Engineer: How can an antibody cover a site that mixes oily helix side chains, exposed loop backbone and charges of both signs? The target is a putative bacterial toxin of the PIN family.

Target sequence: MIRAIIDTNVLMSGIFWSGMPAKILDAWQEKKIKVVISPDILEEYTRVSKILSKKYSGVDIMPIIDLITIYSELFTPQPLPTSVSRDPDDDKFLALAIAANCKIIITGDRDLLDIQNYAGVTCIKPIDFIKLYLEKK

Starting antibody Fv: VH: QVQLVQSGAEVKKPGASVKVSCKGSGYTFSDYAIHWVRQAPGQRLEWIGEINLEDLEIKYNQKFKGRVTLTVDISASTAYMELSSLRSEDTAVYYCARSQGLIGMDIWGQGTLVTVSS VL: DVVMTQSPLSLPVTPGEPASISCRSSQSIDGPLSVLKFNWYLQKPGQSPQLLIYGISFRFSGVPDRFSGSGSGTDFTLKISRVEAEDVGVYYCMQRTLTSTTFGQGTKVEIK

This is the structural model for those sequences.
């Protein structure tokens, strides 16, 4: 079981659409992945899910957020000592990775992908994670 | 308004083929999967298969593998189910349904009656 | 293959009274987010099926709060706290796996 942090856009894409992010959530359901979260990341999941729920009427995704909380490892990281990402809102993913000793952040965000091995943490696209960790024979 | 509209009723002879269409409107058609489900008179719902419209991955119920083909025309926002080598037990109402990610089949078409009789 | 078994298959009810429908799956629902693999659908007379409950217990948008779902493992229940005339129809449980989708036989709810 691979421990990983999933950025908000990957999670939301996996919930609402059928692409490569959805295959990440399938791997989670099959217990191939253990998802790691923090209160700050869960707050972002909640905020973005409310925006998307307005867009896709008839769907309340708050129950899905509750399930994510139940089935994830929760850590409360300290803030990074200095800003690392070009977008300060992304530093919470790095702070969590360090606090939880989680070496993988699954993201399509260029700001995170550009950070290359901060403290042994690998930021990786969904398609590359699938190829490297899930499709081995 | 989000809806799926299916082609009209069909009457076929044994051994023929039928192709049912399912047109989506009011939403981005290619963001979802389309399921096909049938219901013989007085019988349970029976899943036929699904086509994922983002990557065109198809899954079939093994009962129908070899007789059913799922296709899509994304530019026309229309999915198709073709069932070949028809038998009298294929008489049923055929539904298409949109699947939204982890939630499942949230929008269903009106159904298409296919009658197979000699 | 998953087999879904509903009980009862026919359920005559008096308006205002509660109703309860059981569904048993041959394949246990375990693991992260696996509860989202189990749904309830209602097919009213002459209509297409409609999503009622997703994820065992979550009401779909617009579904009245008199409907509730529960269960775990292999045993699941749909309850209607006070049946209304508009609730008549056939109720189906459904379980999704990675490769297939399977419905129960249906439970026909009708007014006596």

Analyst: It has to bury nonpolar surface while finding partners for polar groups that lose their water. All structures and outcomes here are computed, with no experimental check. H: and L: mark the binder's heavy and light chains, each numbered sequentially, and target residues have no prefix.

Engineer: Should I prioritize isoleucine in place of H:Leu102, valine in place of L:Pro32, phenylalanine in place of L:Leu36 and leucine in place of L:Ser61?

Analyst: No, predicted binding falls. Originally H:Leu102 meets Ile15 through packing and a backbone hydrogen bond, L:Pro32 lies against Trp28 and Tyr71, L:Leu36 against Ile64, and L:Ser61 against Gly58. The variant cannot be placed reliably, so the cause stays open.

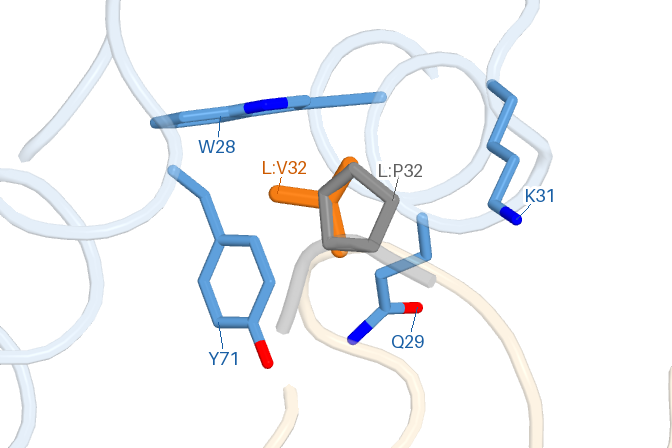
Valine (orange) in place of L:Pro32 (gray), with target residues Trp28 and Tyr71 in blue. Dashes in these pictures mark polar contacts in a single prediction; the text follows the consensus of the predictions, so the two can differ.

Engineer: Is tryptophan in place of H:Gln100, with leucine in place of L:Tyr54, likely to hurt?

Analyst: Yes, it likely hurts. H:Gln100 only grazes the patch around Phe16, while the framework residue L:Tyr54 hydrogen-bonds to the Asp60 backbone. Leucine's side chain cannot do that, although the new arrangement is uncertain.

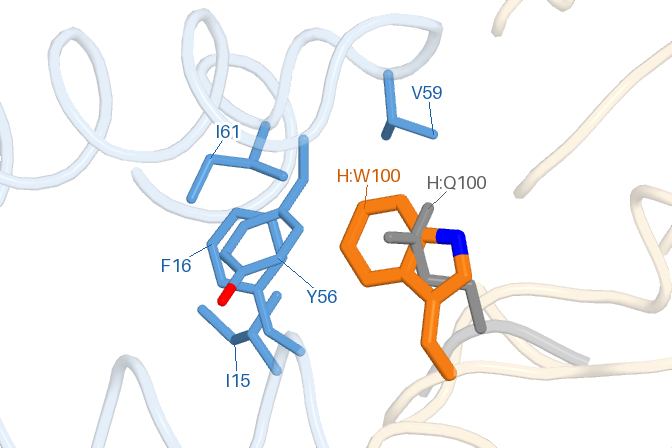
Tryptophan in place of H:Gln100, near Phe16, Tyr56 and Val59.

Engineer: With isoleucine in place of H:Asp31, phenylalanine in place of H:Leu102 and glutamine in place of L:Ser34, should we expect improvement?

Analyst: No, expect a decline. The original residues touch Trp17, Ile15 and, faintly, Gln29, respectively. A ring may fit poorly beside Ile15, but there is no dependable structure to show it.

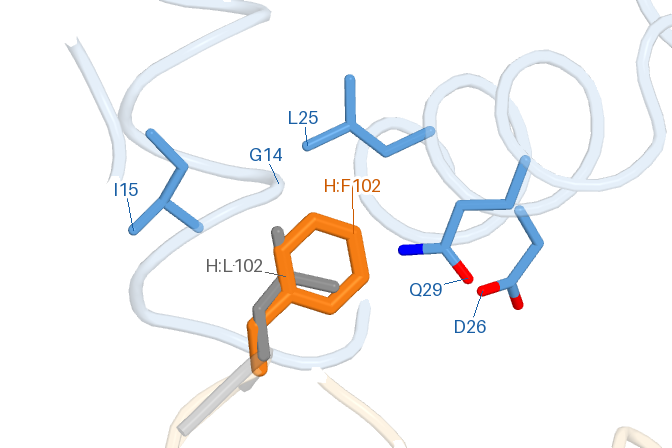
Phenylalanine in place of H:Leu102, near Gly14, Ile15 and Leu25.

Engineer: Does leucine in place of H:Gln100 deserve priority?

Analyst: Yes, predicted binding rises, making this the best design so far. Like glutamine, leucine only brushes Ile15 and Phe16, so the benefit may be indirect. H:Tyr32 now rests on Trp17, and its backbone and that of H:Ala33 bond to Ser18, though L:Phe60 leaves Gly58.

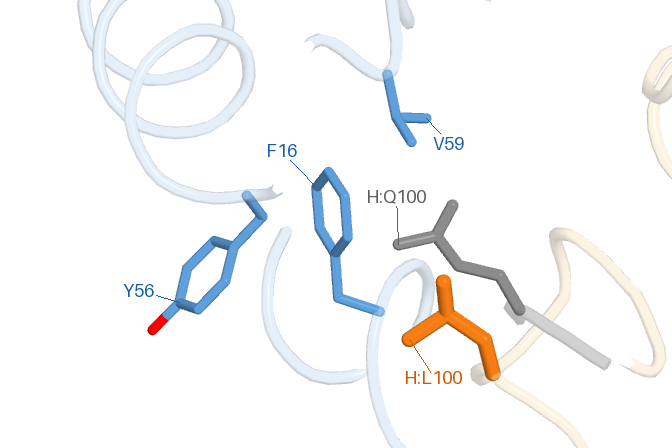
Leucine in place of H:Gln100, near Phe16, Tyr56 and Val59.

Engineer: Building on that, would leucine in place of H:Ala33, lysine in place of H:Gly101 and methionine in place of L:Pro32 do harm?

Analyst: Yes, harm is predicted, and no clear pose emerges. Beforehand, H:Ala33 and H:Gly101 bond through their backbones to Ser18 and Phe16, and the proline contacts Trp28, Gln29 and Tyr71. Larger side chains might obstruct such close backbone approaches.

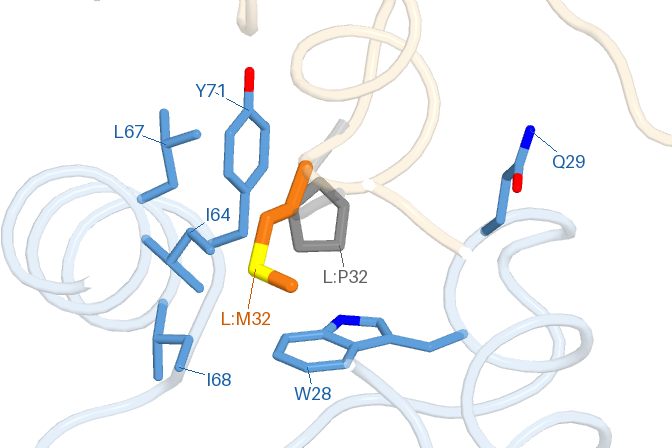
Methionine in place of L:Pro32, near Trp28, Leu67 and Tyr71.

Engineer: Would the binder improve with asparagine in place of both H:Asp31 and L:Asp30, phenylalanine in place of H:Asp55 and aspartate in place of L:Leu36?

Analyst: No, expect it to worsen. The pose shifts, H:Asn31 lacks the aspartate's backbone bonds to Ser18, and L:Asn30 bonds to Glu30 instead of Gln29. H:Phe55 touches Ser18 but gives up Met20 and a salt bridge to Lys23. L:Asp36 loses Ile64, plausibly because a charge suits that oily neighbor poorly.

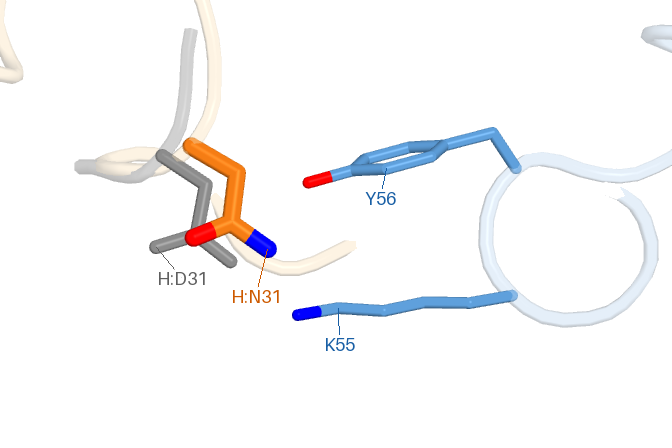
Asparagine in place of H:Asp31, near Lys55 and Tyr56, with the old binder laid onto the new pose.

Engineer: Should I prioritize serine in place of H:Glu54, leucine in place of H:Ile103 and arginine in place of L:Lys37?

Analyst: Yes, modelled binding rises, and all three carry forward. H:Leu103 keeps Val59 and adds Phe16, perhaps because leucine branches farther from the backbone. Arginine preserves the salt bridge to Asp26, while serine gives up Gly19 and skims Ser18. No single mutation can take the credit.

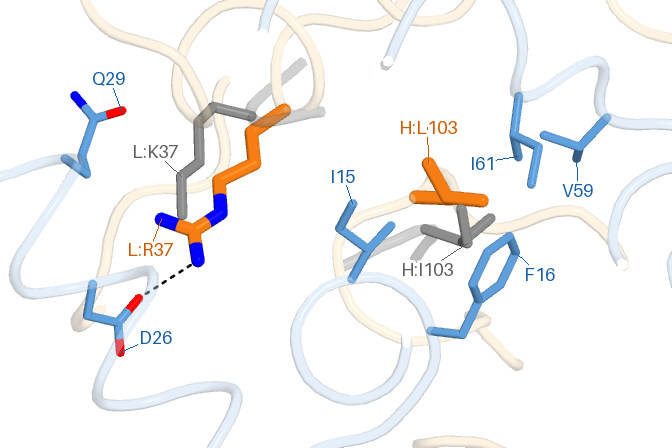
Leucine in place of H:Ile103 and arginine in place of L:Lys37, with Phe16, Asp26 and Val59.

Engineer: Are glycine in place of H:Leu102, asparagine in place of L:Leu33 and methionine in place of L:Tyr54 likely to hurt?

Analyst: Yes, the predicted loss is large. The original side chains cover Ile15, Leu25, Gln29 and Val59. This step removes two oily leucines and the hydroxyl available to Asp60, a plausible cost, though the new contacts cannot be assigned.

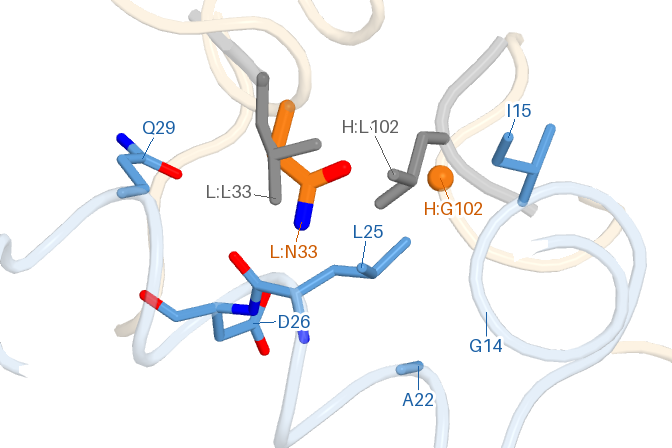
Asparagine in place of L:Leu33 and glycine in place of H:Leu102, with Ile15, Leu25 and Gln29.

Engineer: Should we expect a gain from tryptophan in place of H:Asp31, tyrosine in place of L:Gly31 and isoleucine in place of L:Tyr54?

Analyst: No, expect a steep decline. Tryptophan keeps Trp17 and adds backbone bonds to Ser18. However, L:Tyr31 loses glycine's backbone bond to Tyr71, L:Ile54 holds neither Val59 nor Asp60, and H:Gly101 releases Phe16. Those losses apparently outweigh the gains.

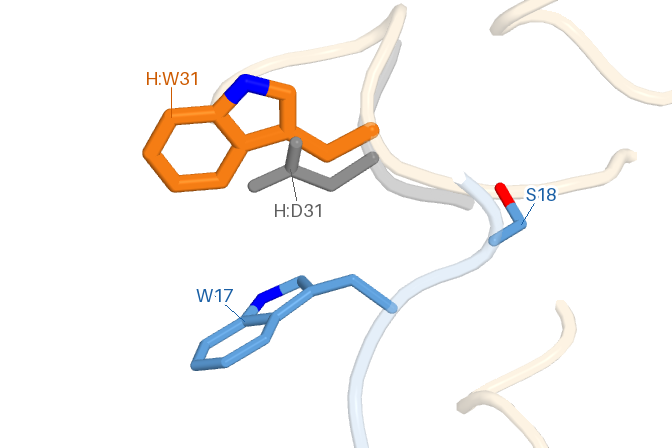
Tryptophan in place of H:Asp31, near Trp17 and Ser18, with the old binder laid onto the new pose.

Engineer: Would you prioritize phenylalanine in place of H:Leu100, lysine in place of H:Gly101, isoleucine in place of H:Leu102 and arginine in place of L:Tyr54?

Analyst: No, computed binding falls sharply. This stretch of the third heavy-chain loop normally lies against Phe16 and Tyr56 and pairs with the backbone of Ile15 and Phe16. Altering it along with the tyrosine at Asp60 may disturb two anchors, but no trustworthy pose confirms that.

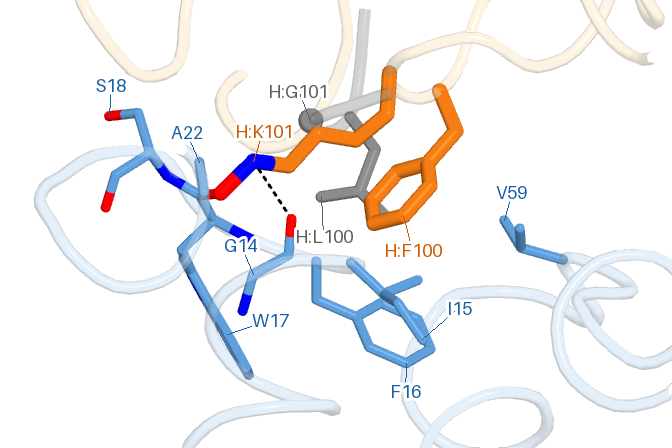
Lysine in place of H:Gly101 and phenylalanine in place of H:Leu100, with Ile15, Phe16 and Trp17.

Engineer: Would valine in place of H:Tyr32, arginine in place of L:Pro32 and tyrosine in place of L:Val35 weaken the interaction?

Analyst: Yes, it is predicted to weaken greatly, and the contacts do not explain why. Valine still grazes Tyr56, tyrosine keeps Leu67, and arginine retains proline's partners while adding Lys31 and a bond to the Trp28 backbone. Elsewhere, H:Asp31 gains polar contacts, while L:Asp30 loses Gln29 and L:Leu98 loses Glu30.

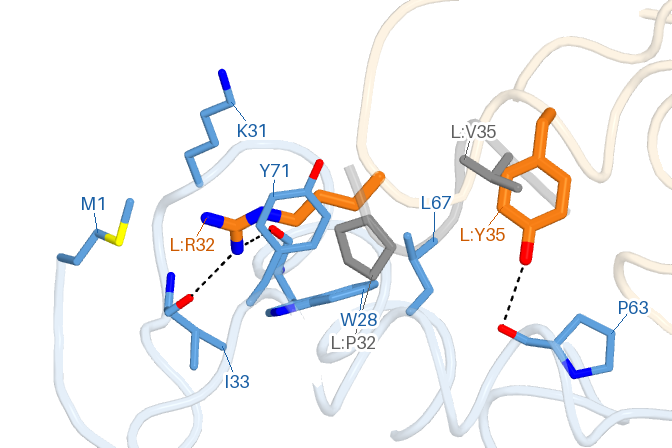
Arginine in place of L:Pro32 and tyrosine in place of L:Val35, with Trp28, Leu67 and Tyr71.

Engineer: If we introduce glutamine in place of H:Leu100 and isoleucine in place of L:Val35, should the binder improve?

Analyst: Yes, improvement is expected, and this becomes the best design so far. With one more carbon, L:Ile35 reaches Pro63 and Ile64 as well as Leu67. Glutamine keeps Phe16 and Tyr56, and H:Leu102 adds Gly14 and Ala22. Fuller nonpolar packing may help, though this step isolates neither mutation.

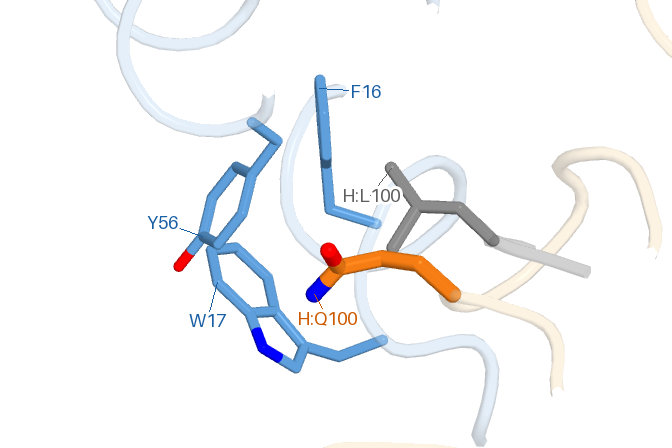
Glutamine in place of H:Leu100, near Phe16, Trp17 and Tyr56.

Engineer: Is isoleucine in place of H:Leu103 worth prioritizing?

Analyst: No, predicted binding drops steeply. Isoleucine holds Val59 but loses Phe16, the pose moves, and H:Gln100 leaves Tyr56. Since the two residues are isomers, shape seems to matter in this setting.

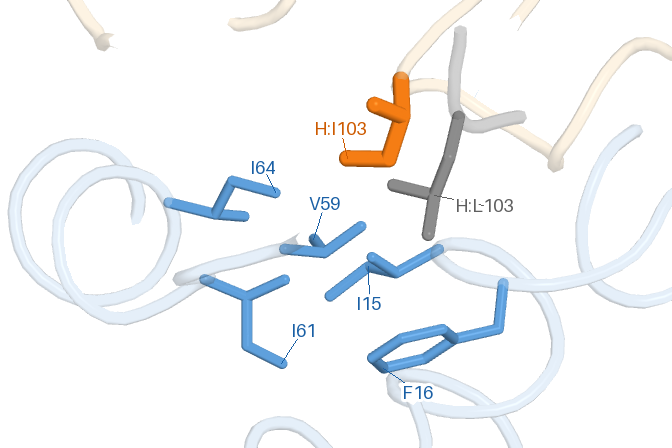
Isoleucine in place of H:Leu103, near Phe16, Val59 and Ile64.

Engineer: Is glycine in place of L:Pro32 likely to hurt?

Analyst: Yes, a large loss is predicted. Proline's ring sits against Trp28, Gln29 and Tyr71, whereas glycine hardly reaches Leu67 and Tyr71. H:Leu102 also loses its packing on Gly14 and Ile15, suggesting that proline helps seat this particular design.

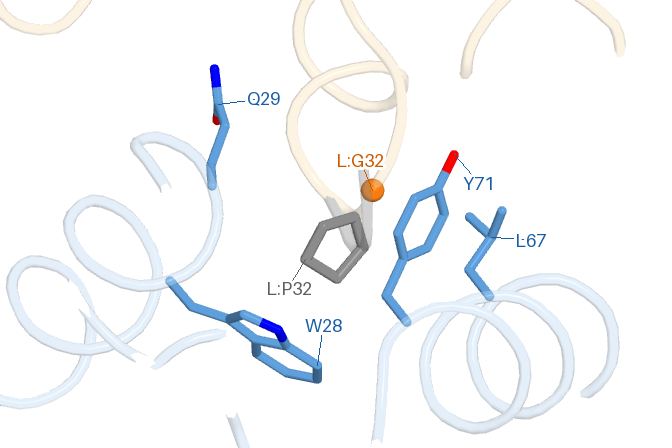
Glycine in place of L:Pro32, near Trp28, Gln29 and Tyr71.

Engineer: Should we expect improvement from glutamine in place of H:Ser99, leucine in place of H:Gln100, isoleucine in place of H:Leu103 and glycine in place of L:Pro32?

Analyst: Yes, expect improvement, and all four are kept, although two fare badly alone. The binder shifts, and H:Ile103 meets Ile64 instead of Phe16 and Val59. H:Gln99 skims Ser18 where serine has no steady partner, while H:Leu100 and L:Gly32 trade packing for glancing contact. H:Asp31 and H:Tyr32 gain hydrogen bonds to Ser18 and Trp17, respectively. The new pose may change what each position needs.

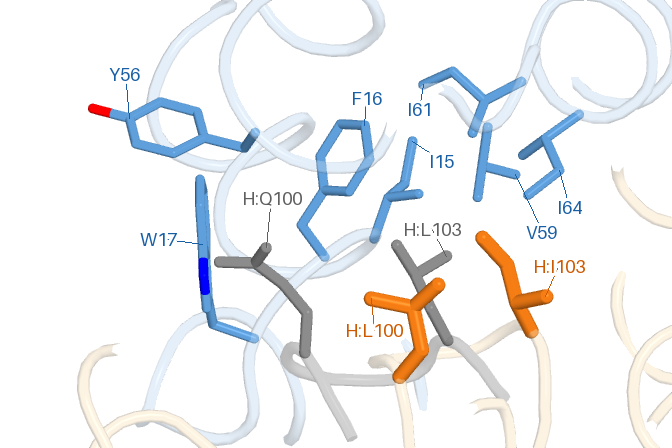
Isoleucine in place of H:Leu103 and leucine in place of H:Gln100, with Phe16, Val59 and Ile64.

Engineer: Should I prioritize glutamine in place of H:Glu57 and threonine in place of L:Ser34?

Analyst: There is no particular reason, since predicted binding is about the same, and neither is kept. Glutamine forfeits a salt bridge to Lys23, while threonine sits more firmly against Gln29. The effects may cancel, or both may be small.

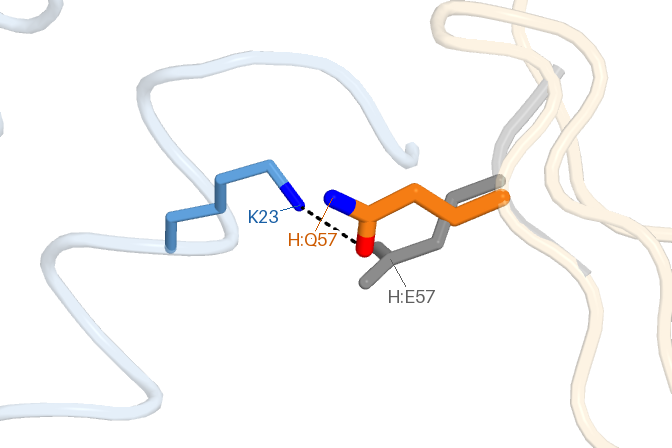
Glutamine in place of H:Glu57, near Lys23.

Engineer: Which design comes out best overall?

Analyst: The one from the step that introduces H:Gln99. It is predicted to bind far better than the start, with a confidently modelled interface. It differs from the start by H:Ser54, H:Gln99, H:Leu100, L:Gly32, L:Ile35 and L:Arg37.

Its sequence: VH: QVQLVQSGAEVKKPGASVKVSCKGSGYTFSDYAIHWVRQAPGQRLEWIGEINLSDLEIKYNQKFKGRVTLTVDISASTAYMELSSLRSEDTAVYYCARQLGLIGMDIWGQGTLVTVSS VL: DVVMTQSPLSLPVTPGEPASISCRSSQSIDGGLSILRFNWYLQKPGQSPQLLIYGISFRFSGVPDRFSGSGSGTDFTLKISRVEAEDVGVYYCMQRTLTSTTFGQGTKVEIK

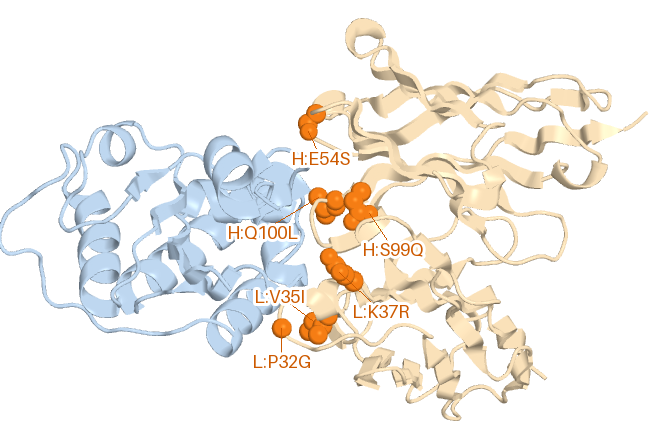
The whole final complex, with the target pale blue, the binder pale orange and side chains that differ from the start as orange spheres.

Engineer: What does this target want from a binder?

Analyst: The predictions favor close backbone pairing from Ile15 to Ser18, supplied by H:Leu102, H:Gly101, H:Asp31 and H:Ala33, with aromatic H:Tyr32 against Trp17. They favor aliphatic side chains over Trp28, Ile64 and Leu67, provided by L:Leu33, L:Ile35, L:Leu36 and H:Ile103, and the hydroxyl of L:Tyr54 at the Asp60 backbone. Opposite charges pair H:Asp55 and H:Glu57 with Lys23, and L:Arg37 with Glu30, though H:Glu57 appears replaceable.

They argue against replacing H:Gly101, H:Leu102 or L:Tyr54, or putting a charge in place of L:Leu36, although that evidence comes entirely from combined mutations. H:Ile103 and L:Gly32 are favored in the final combination, so avoid transferring either alone.